A nanobody against a RelE/StbE family toxin

The surface covered by this nanobody ran along one helix of its target, an addiction module toxin of the RelE/StbE family from Pseudomonadota, and continued onto a neighboring strand and loops. Small and hydrophobic side chains filled its middle, with charged residues around the edges. All structures and binding effects described here came from computation rather than measurement.

Target sequence: MKRLQWDDRALADLEDIATYLAADSPNAARRVVGDIRAVALLLETSPLFGRKTSKPLVRKLVLFRRPYILTYAVEGDEVRILSVIHQRRNRH

Starting nanobody: EVQLVESGGGVVQPGGSLRLSCVASRILSENQPMAWYRQTPGNQRDWLATIISEEVMFYADSVKGRFTVSRDNAKNTVYLQMNSLRPEDTALYYCRDERRGYWGQGTLVTVSS

Co-folded model of the target and the binder:
């Protein structure tokens, strides 16, 4: 099991997401933030779950229904969440 | 401590559909990650899909577009809808509590004419 850490940028990203969503729906903000945190916790036991990127040790996960990109690094005993970015896409 | 019971397996012709169910003995929390795996004889268990919530799901490339994972927290149940089944989908299918590491005993799916 790896030790989960959050970069300051990733925490700021979470706060921005929560603030943005809560303007319309506090319940949606809670659910989305909760889901992102649950995905990060999964990486403690499944650190290689995300796809490799061009940067060494850096992986990404795409959250399908709300395309957020969670970017993280795996190094030694640590999983470090680097950023959480909402990626704009046309919706179905 | 958590018991998981899969059901819904059976024999189906190629191109057919099945829906598997996994009932948990304890209440599933809102964001409890649950997953489906399958195993053929002589091989390791293959990951198929993970569901975090009704809004967040992940799929292996081999089943994307054909299988859908879903959950009903009121019934403590996770589902796997399998469509367009192929003979290579024949396997023992397992439900897993990903955070706690508990496995069900599996349900057999056989796809043959």
């Amino acid at each position: 099991m790896k030790r989960l850490q959050w970069d300051d940028r990733a925490l700021a990203d979470l706060e921005d997401i929560a603030t943005y969503l809560a303007a319309d729906s506090p319940n949606a903000a809670r659910r989305v933030v909760g889901d992102i945190r649950a995905v990060a916790l999964l990486l403690e036991t499944s650190p290689l779950f995300g796809r490799k990127t061009s940067k060494p040790l850096v992986r990404k996960l795409v959250l399908f229904r709300r395309p957020y990109i969670l970017t993280y690094a795996v190094e030694g005993d640590e999983v470090r969440i680097l950023s959480v970015i909402h990626q704009r896409r046309n919706r179905h | 401590e958590v018991q998981l019971v899969e059901s819904g397996g059976g024999v189906v012709q190629p191109g057919g559909s099945l829906r598997l169910s996994c009932v948990a003995s304890r209440i599933l929390s809102e964001n409890q990650p649950m997953a489906w795996y399958r195993q053929t004889p002589g091989n390791q268990r293959d990951w198929l899909a993970t569901i975090i919530s009704e809004e967040v799901m992940f799929y292996a490339d081999s089943v994307k577009g054909r299988f859908t994972v879903s959950r009903d927290n009121a019934k403590n149940t996770v589902y796997l809808q399998m469509n367009s089944l192929r003979p290579e989908d024949t396997a023992l299918y397992y439900c897993r509590d990903e955070r706690r590491g508990y496995w069900g005993q599996g349900t057999l799916v056989t796809v043959s004419s």

Residues are numbered sequentially along each chain, not by an antibody convention. In the starting model, the binder's CDR2 lay across the site: F58 rested against target V39, F49, L61 and L63, I52 touched target V39, and V56 touched target D35. That aspartate also accepted hydrogen bonds from binder S53 and from N31 in CDR1, which leaned on target A38. In the framework, W47 met target F49 and D61 formed a salt bridge with target R51, although binder K64 placed a like charge nearby. Each trial was made on the current lead, the best design up to that point, and compared with it.

The first trial, R100G, appeared to help predicted binding. Neither the arginine nor the glycine at this CDR3 position made a lasting contact with the target, so the contacts did not explain the gain. Glycine allows backbone shapes that other residues resist, and it may have eased the loop. The change was carried into the current lead.

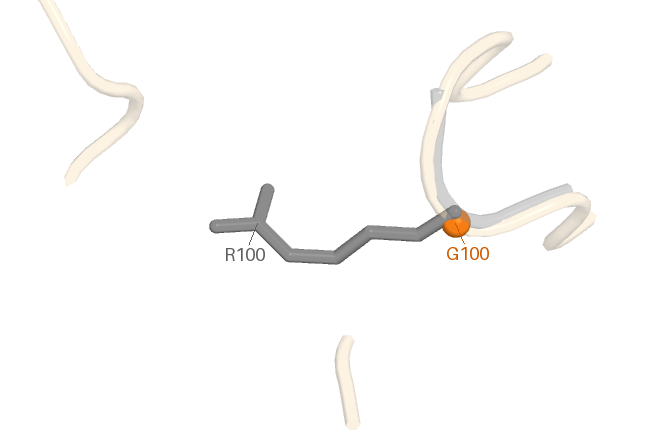
R100G, with no target residue near enough to draw; close-ups show the old side chain in gray, the new one in orange and target residues in blue. Here and below, any dashes link polar atoms that lie close in one sampled model; the text counts only contacts that most of the models share.

With F58L in place, predicted binding fell. Leucine still reached target V39, L61 and L63 but lost F49, and binder N31 left target A38. New contacts from binder E55 to target R66 and from binder V56 to target L63 did not make up the difference. The broad aromatic ring probably spanned this hydrophobic patch better, and F58 stayed.

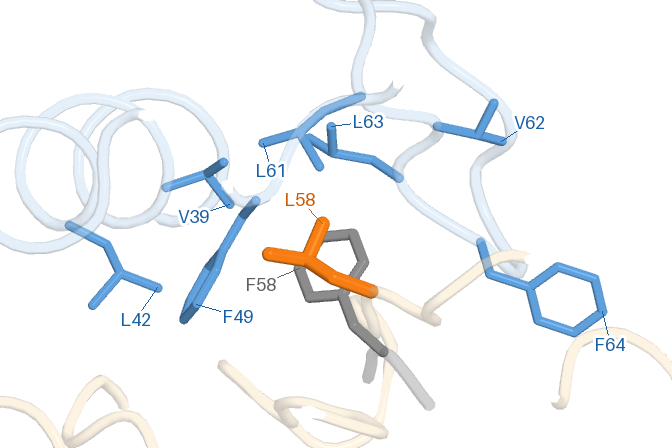
F58L beside target V39, F49, L61 and L63.

The effect of M57L, in CDR2, was computed to be roughly neutral. Neither side chain engaged the target consistently, which fitted an exchange of similar hydrophobic residues having little effect. The current lead kept M57.

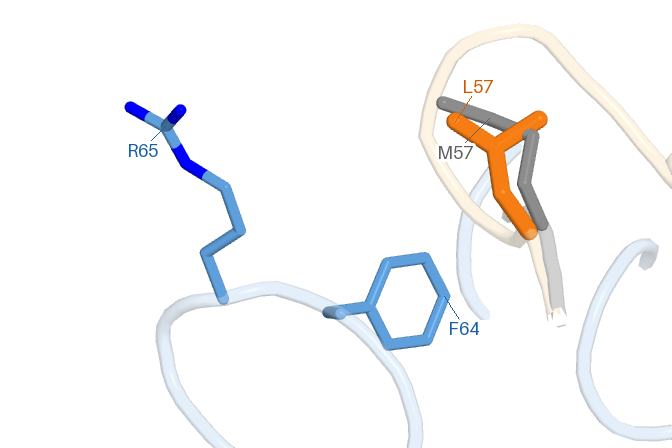
M57L near target F64 and R65.

S53T, also in CDR2, was a predicted loss for binding. Serine had donated a hydrogen bond to target D35, whereas threonine only lay against that residue. Binder I52 gained contacts with target A38 and L42, and binder E55 a salt bridge with target R65, without rescuing the design. Threonine has a hydroxyl too, but its added methyl group may have kept it from pointing at the carboxylate. The change was dropped.

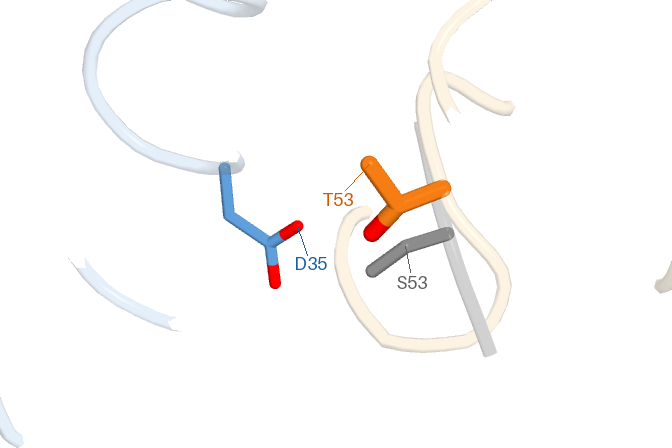
S53T next to target D35.

Introduced into the current lead, S53I severely impaired predicted binding. The variant could not be placed reliably on the target, so its contacts were unknown. Isoleucine cannot replace the serine's hydrogen bond, and a nonpolar group beside target D35 would plausibly shield the charge from water while offering nothing in return. S53 was retained.

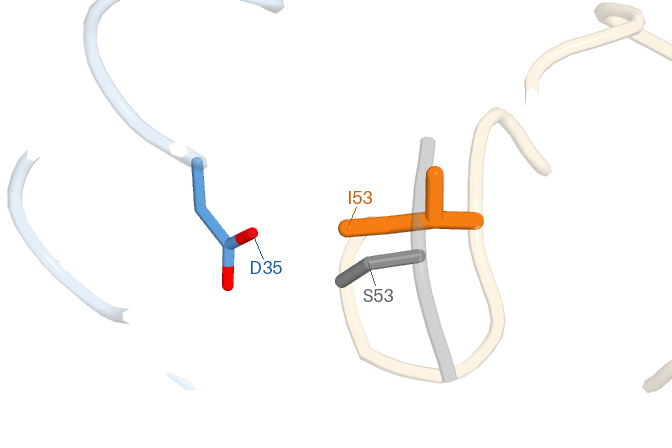
S53I next to target D35.

The variant combining I52L and V56I showed greatly reduced binding in the prediction. These CDR2 residues had touched target V39 and D35, respectively, but the variant yielded no trustworthy arrangement of the complex. Both changes preserved hydrophobic character, suggesting that shape mattered here, though this trial could not divide the blame. Neither was kept.

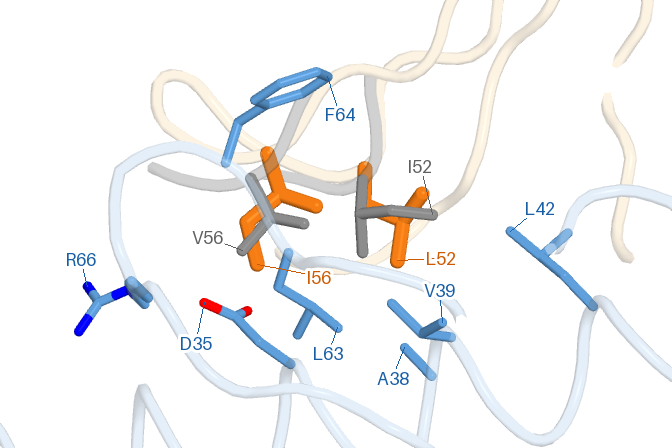
I52L and V56I among target D35, A38, V39, L42 and L63.

Taken alone, I52L appeared to hurt predicted binding. Leucine touched target A38 instead of V39, while binder S53 lost its hydrogen bond to target D35 and binder N31 lost target A38. Elsewhere, binder M57 gained a backbone hydrogen bond with target F64 and a contact with R65, and binder D61 lay against target R51. Moving the side chain's branch point seemed to shift CDR2 at the expense of its hold on the helix. The milder loss suggested that V56I had added to the preceding one. I52 remained.

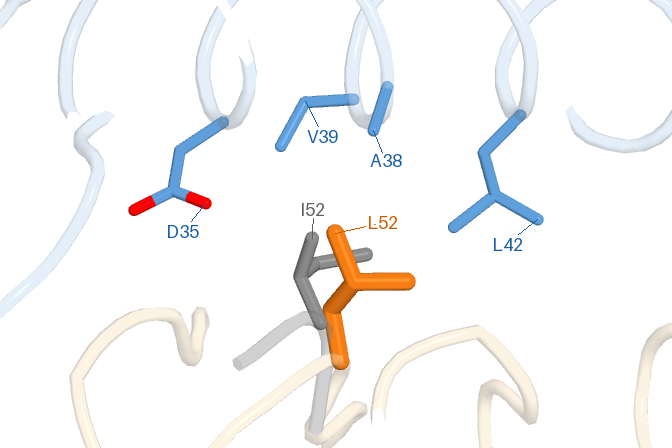
I52L facing target D35, A38, V39 and L42.

With N31R in CDR1, predicted binding rose. In the current lead, the asparagine's only steady contact had been with target A38. Arginine kept that contact, extended along target G34 and D35, formed a salt bridge with D35, and hydrogen-bonded to the backbone of target R31 and G34. Its length and its positive, hydrogen-donating tip suited a stretch of helix where glycine left the backbone exposed beside an acid.

The effects reached further. Binder I52 added a contact with target A38, and R99 in CDR3 gained a salt bridge with target E44 and a hydrogen bond to the backbone of target L41. N31R joined R100G in the current lead.

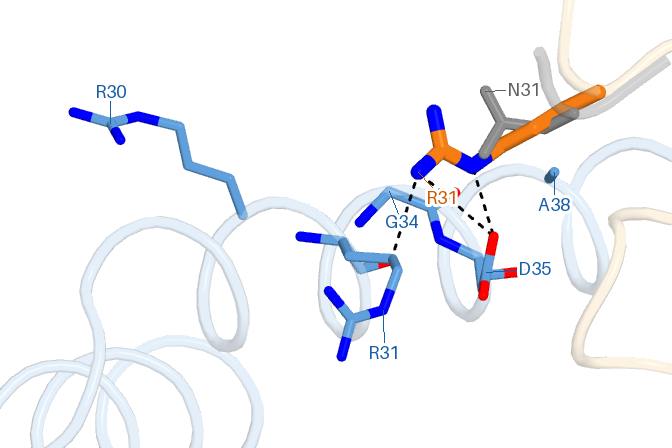
N31R along target R31, G34, D35 and A38.

The computed effect of F58E was strongly unfavorable. Glutamate kept a contact with target F49 but lost V39, L61 and L63. A carboxylate is costly to remove from water, and these nonpolar residues could offer it no compensation, which probably explained why it fared worse than leucine had. The change was discarded.

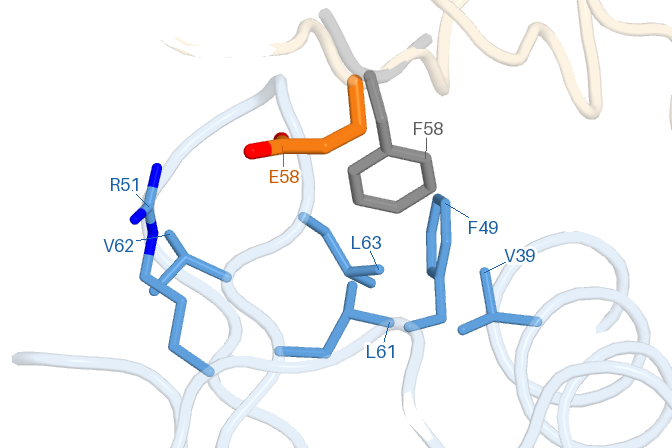
F58E at the patch formed by target V39, F49, L61 and L63.

Together, R31L and E55D amounted to a predicted loss. Leucine at binder position 31 held none of the arginine's contacts with the helix. In CDR2, E55 had formed a salt bridge with the target's own R31 while lying close to the like charge of target D35. The shorter aspartate lost the bridge, kept the repulsion and touched target F64. Either change could have contributed, and both were set aside.

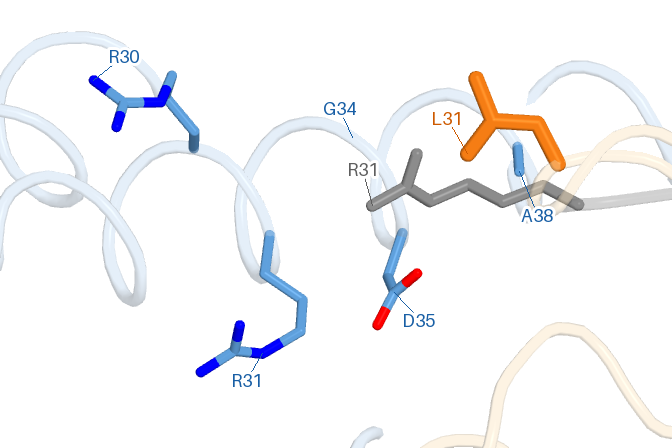
R31L near target R31, G34, D35 and A38.

Placed in the current lead, R31V impaired modelled binding. Valine touched only target A38, giving up the salt bridge to D35 and the hydrogen bonds to the target backbone. This single change supported the inference that the arginine's reach and polar tip mattered more than simple contact with the helix. The arginine stayed.

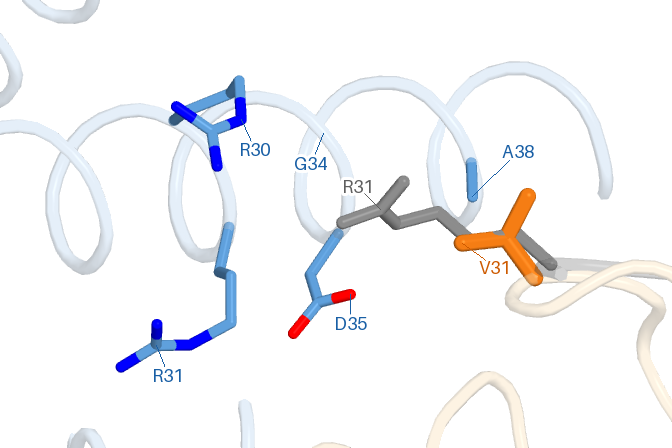
R31V near target G34, D35 and A38.

The variant carrying I52V and F58L showed reduced predicted binding. Valine preserved the isoleucine's contacts with target A38 and V39, but leucine at position 58 retained only target L61. Binder E55 gained target R66, binder V56 gained target L63, and binder M57 formed a backbone hydrogen bond with target F64. Since F58L had already been unfavorable alone, it was the likelier cause, and the effect of I52V remained unresolved. Neither change was adopted.

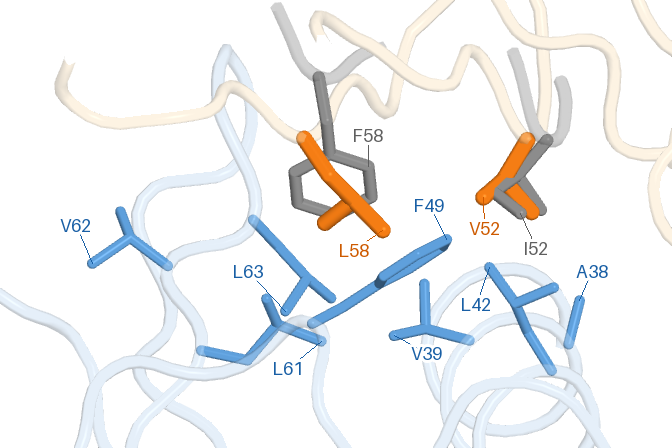
I52V and F58L against target A38, V39, F49, L61 and L63.

P33T, in CDR1, appeared to weaken predicted binding. Proline had rested against target L42, which threonine only grazed. The proline ring offers a nonpolar surface and restrains the backbone, and losing either property could have mattered. The current lead kept P33.

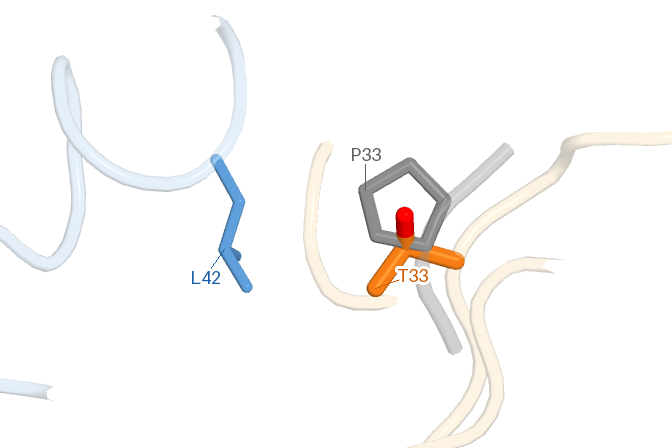
P33T beside target L42.

With R31G and S53M in place, predicted binding fell sharply. No dependable model of the complex emerged. The pair removed both the arginine's salt bridge and the serine's hydrogen bond to target D35, and neither glycine nor methionine could supply an equivalent. Leaving that charge without partners was a plausible cause, though the changes were not separated. Both were rejected.

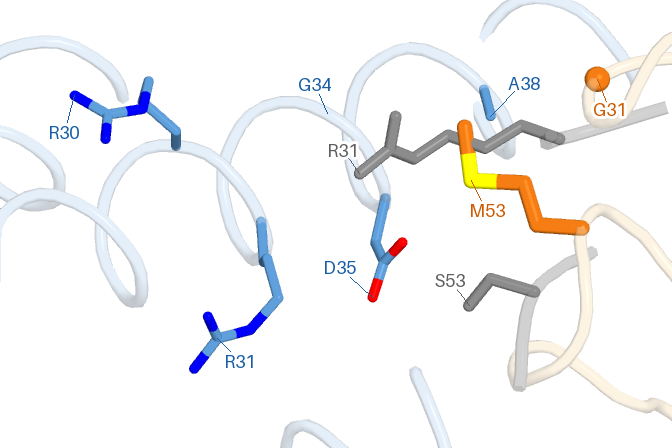
R31G and S53M around target G34, D35 and A38.

The combined effect of S53K and F58V was computed to be about neutral. Lysine replaced the serine's hydrogen bond with a salt bridge to target D35, though it approached the like charge of target R66. Valine kept only target L61 from the phenylalanine's patch. Binder T50 gained target L42, and binder M57 met target F64 through contact and a backbone hydrogen bond, while binder R31 lost its backbone hydrogen bonds and its contact with target G34.

Gains may have offset losses, but neither change was tested alone. The result showed that a long side chain could be accommodated at position 53, at least in this pairing, perhaps because it still complemented the aspartate. The current lead was unchanged.

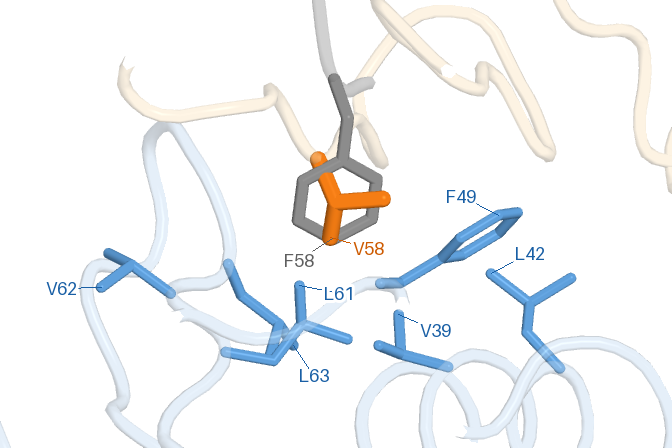
F58V near target V39, F49, L61 and L63.

M34L, in CDR1, made no appreciable difference to predicted binding. Neither residue maintained contact with the target, and this position usually faces the core of a nanobody, where leucine can often stand in for methionine. The change was not carried forward.

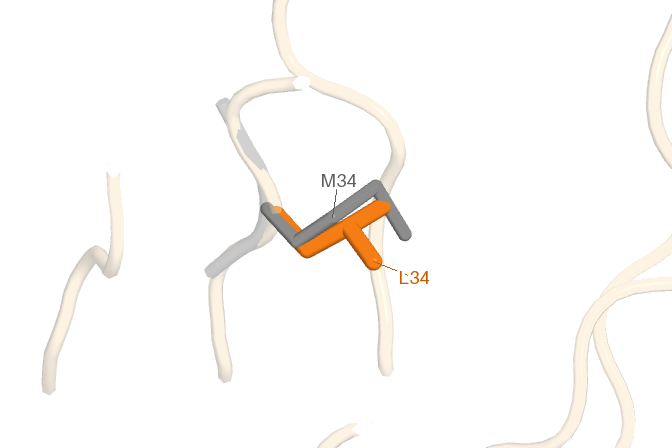
M34L, with no target residue close enough to be shown.

Introduced together, R31V and R99N impaired predicted binding. Valine again touched only target A38. Asparagine at binder position 99, shorter than arginine and uncharged, lost both the salt bridge to target E44 and the hydrogen bond to the backbone of target L41. Because R31V was unfavorable by itself, the cost of R99N could not be established. Both arginines were retained.

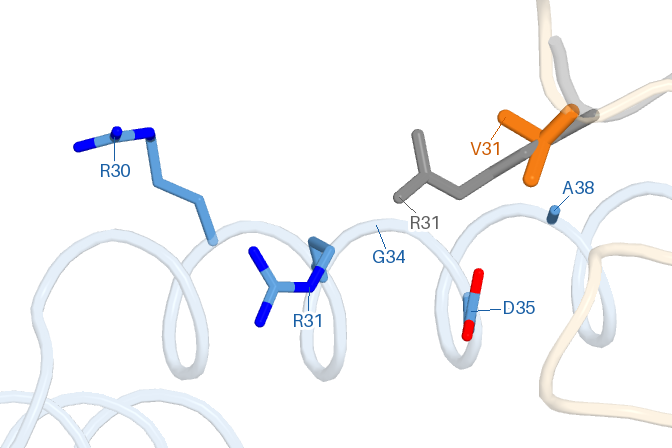
R31V beside target G34, D35 and A38.

The R31I variant showed reduced binding in the model. Like valine, isoleucine reached only target A38. Its extra carbon restored none of the polar interactions, reinforcing the inference that this part of the helix favored a positive hydrogen-bond donor over hydrophobic bulk. The current lead kept its arginine.

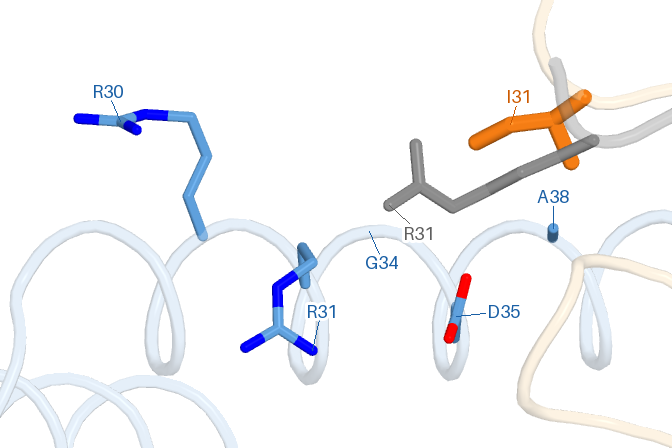
R31I beside target G34, D35 and A38.

The pairing of E55Q and G101L appeared to help predicted binding. Glutamine gave up the salt bridge with target R31 but also removed the negative charge near target D35, and it only brushed D35 and F64. In CDR3, leucine reached target T45, where glycine had made no lasting contact. The backbone of binder E98 also gained a hydrogen bond to T45, while binder R31 lost its bond to the backbone of target G34. Relief of repulsion and wider CDR3 contact were both plausible explanations, and neither change could be credited alone. Both were kept.

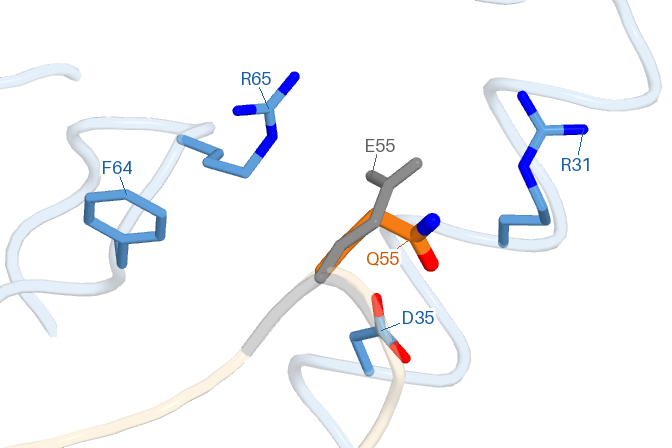
E55Q among target R31, D35, F64 and R65.

That variant was the best design overall. It carried N31R, E55Q, R100G and G101L, was predicted to bind far better than the starting nanobody, and had a confidently modelled interface.

Final nanobody: EVQLVESGGGVVQPGGSLRLSCVASRILSERQPMAWYRQTPGNQRDWLATIISEQVMFYADSVKGRFTVSRDNAKNTVYLQMNSLRPEDTALYYCRDERGLYWGQGTLVTVSS

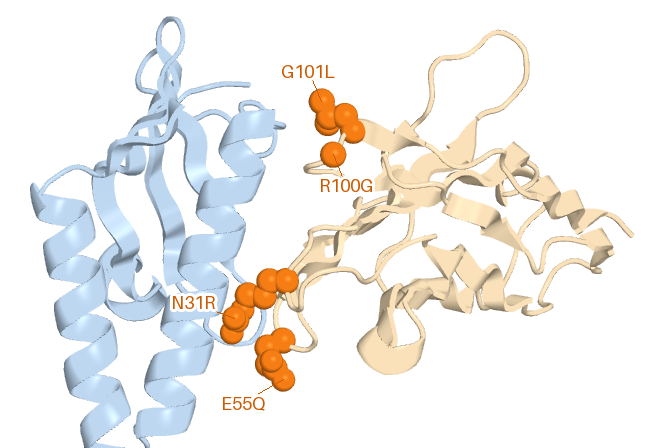
The final complex, with the target in pale blue, the binder in pale orange and the side chains that differ from the start as orange spheres.

The predictions favored a binder that gave target D35 polar partners and covered the hydrophobic surface beside it. Arginine served best at binder position 31, pairing with D35 and reaching the helix backbone, with serine at 53 supplying a further hydrogen bond. Phenylalanine at 58 spanned target V39, F49, L61 and L63, while isoleucine at 52 and proline at 33 covered the helix around target A38 and L42. Binder W47, V56 and D61 kept their contacts with target F49, D35 and R51, respectively, and R99 paired with target E44, though none was tested alone. Glycine was favored over arginine at 100, and neutral glutamine at 55 with leucine at 101 was favored as a pair.

The predictions argued against aliphatic residues at 31, threonine or isoleucine at 53, leucine at 52 and threonine at 33. At 58 they disfavored leucine and, much more strongly, a negative charge. Even changes that looked conservative were predicted to cost binding where they gave up a partner for target D35 or loosened the cover over the hydrophobic patch without compensation.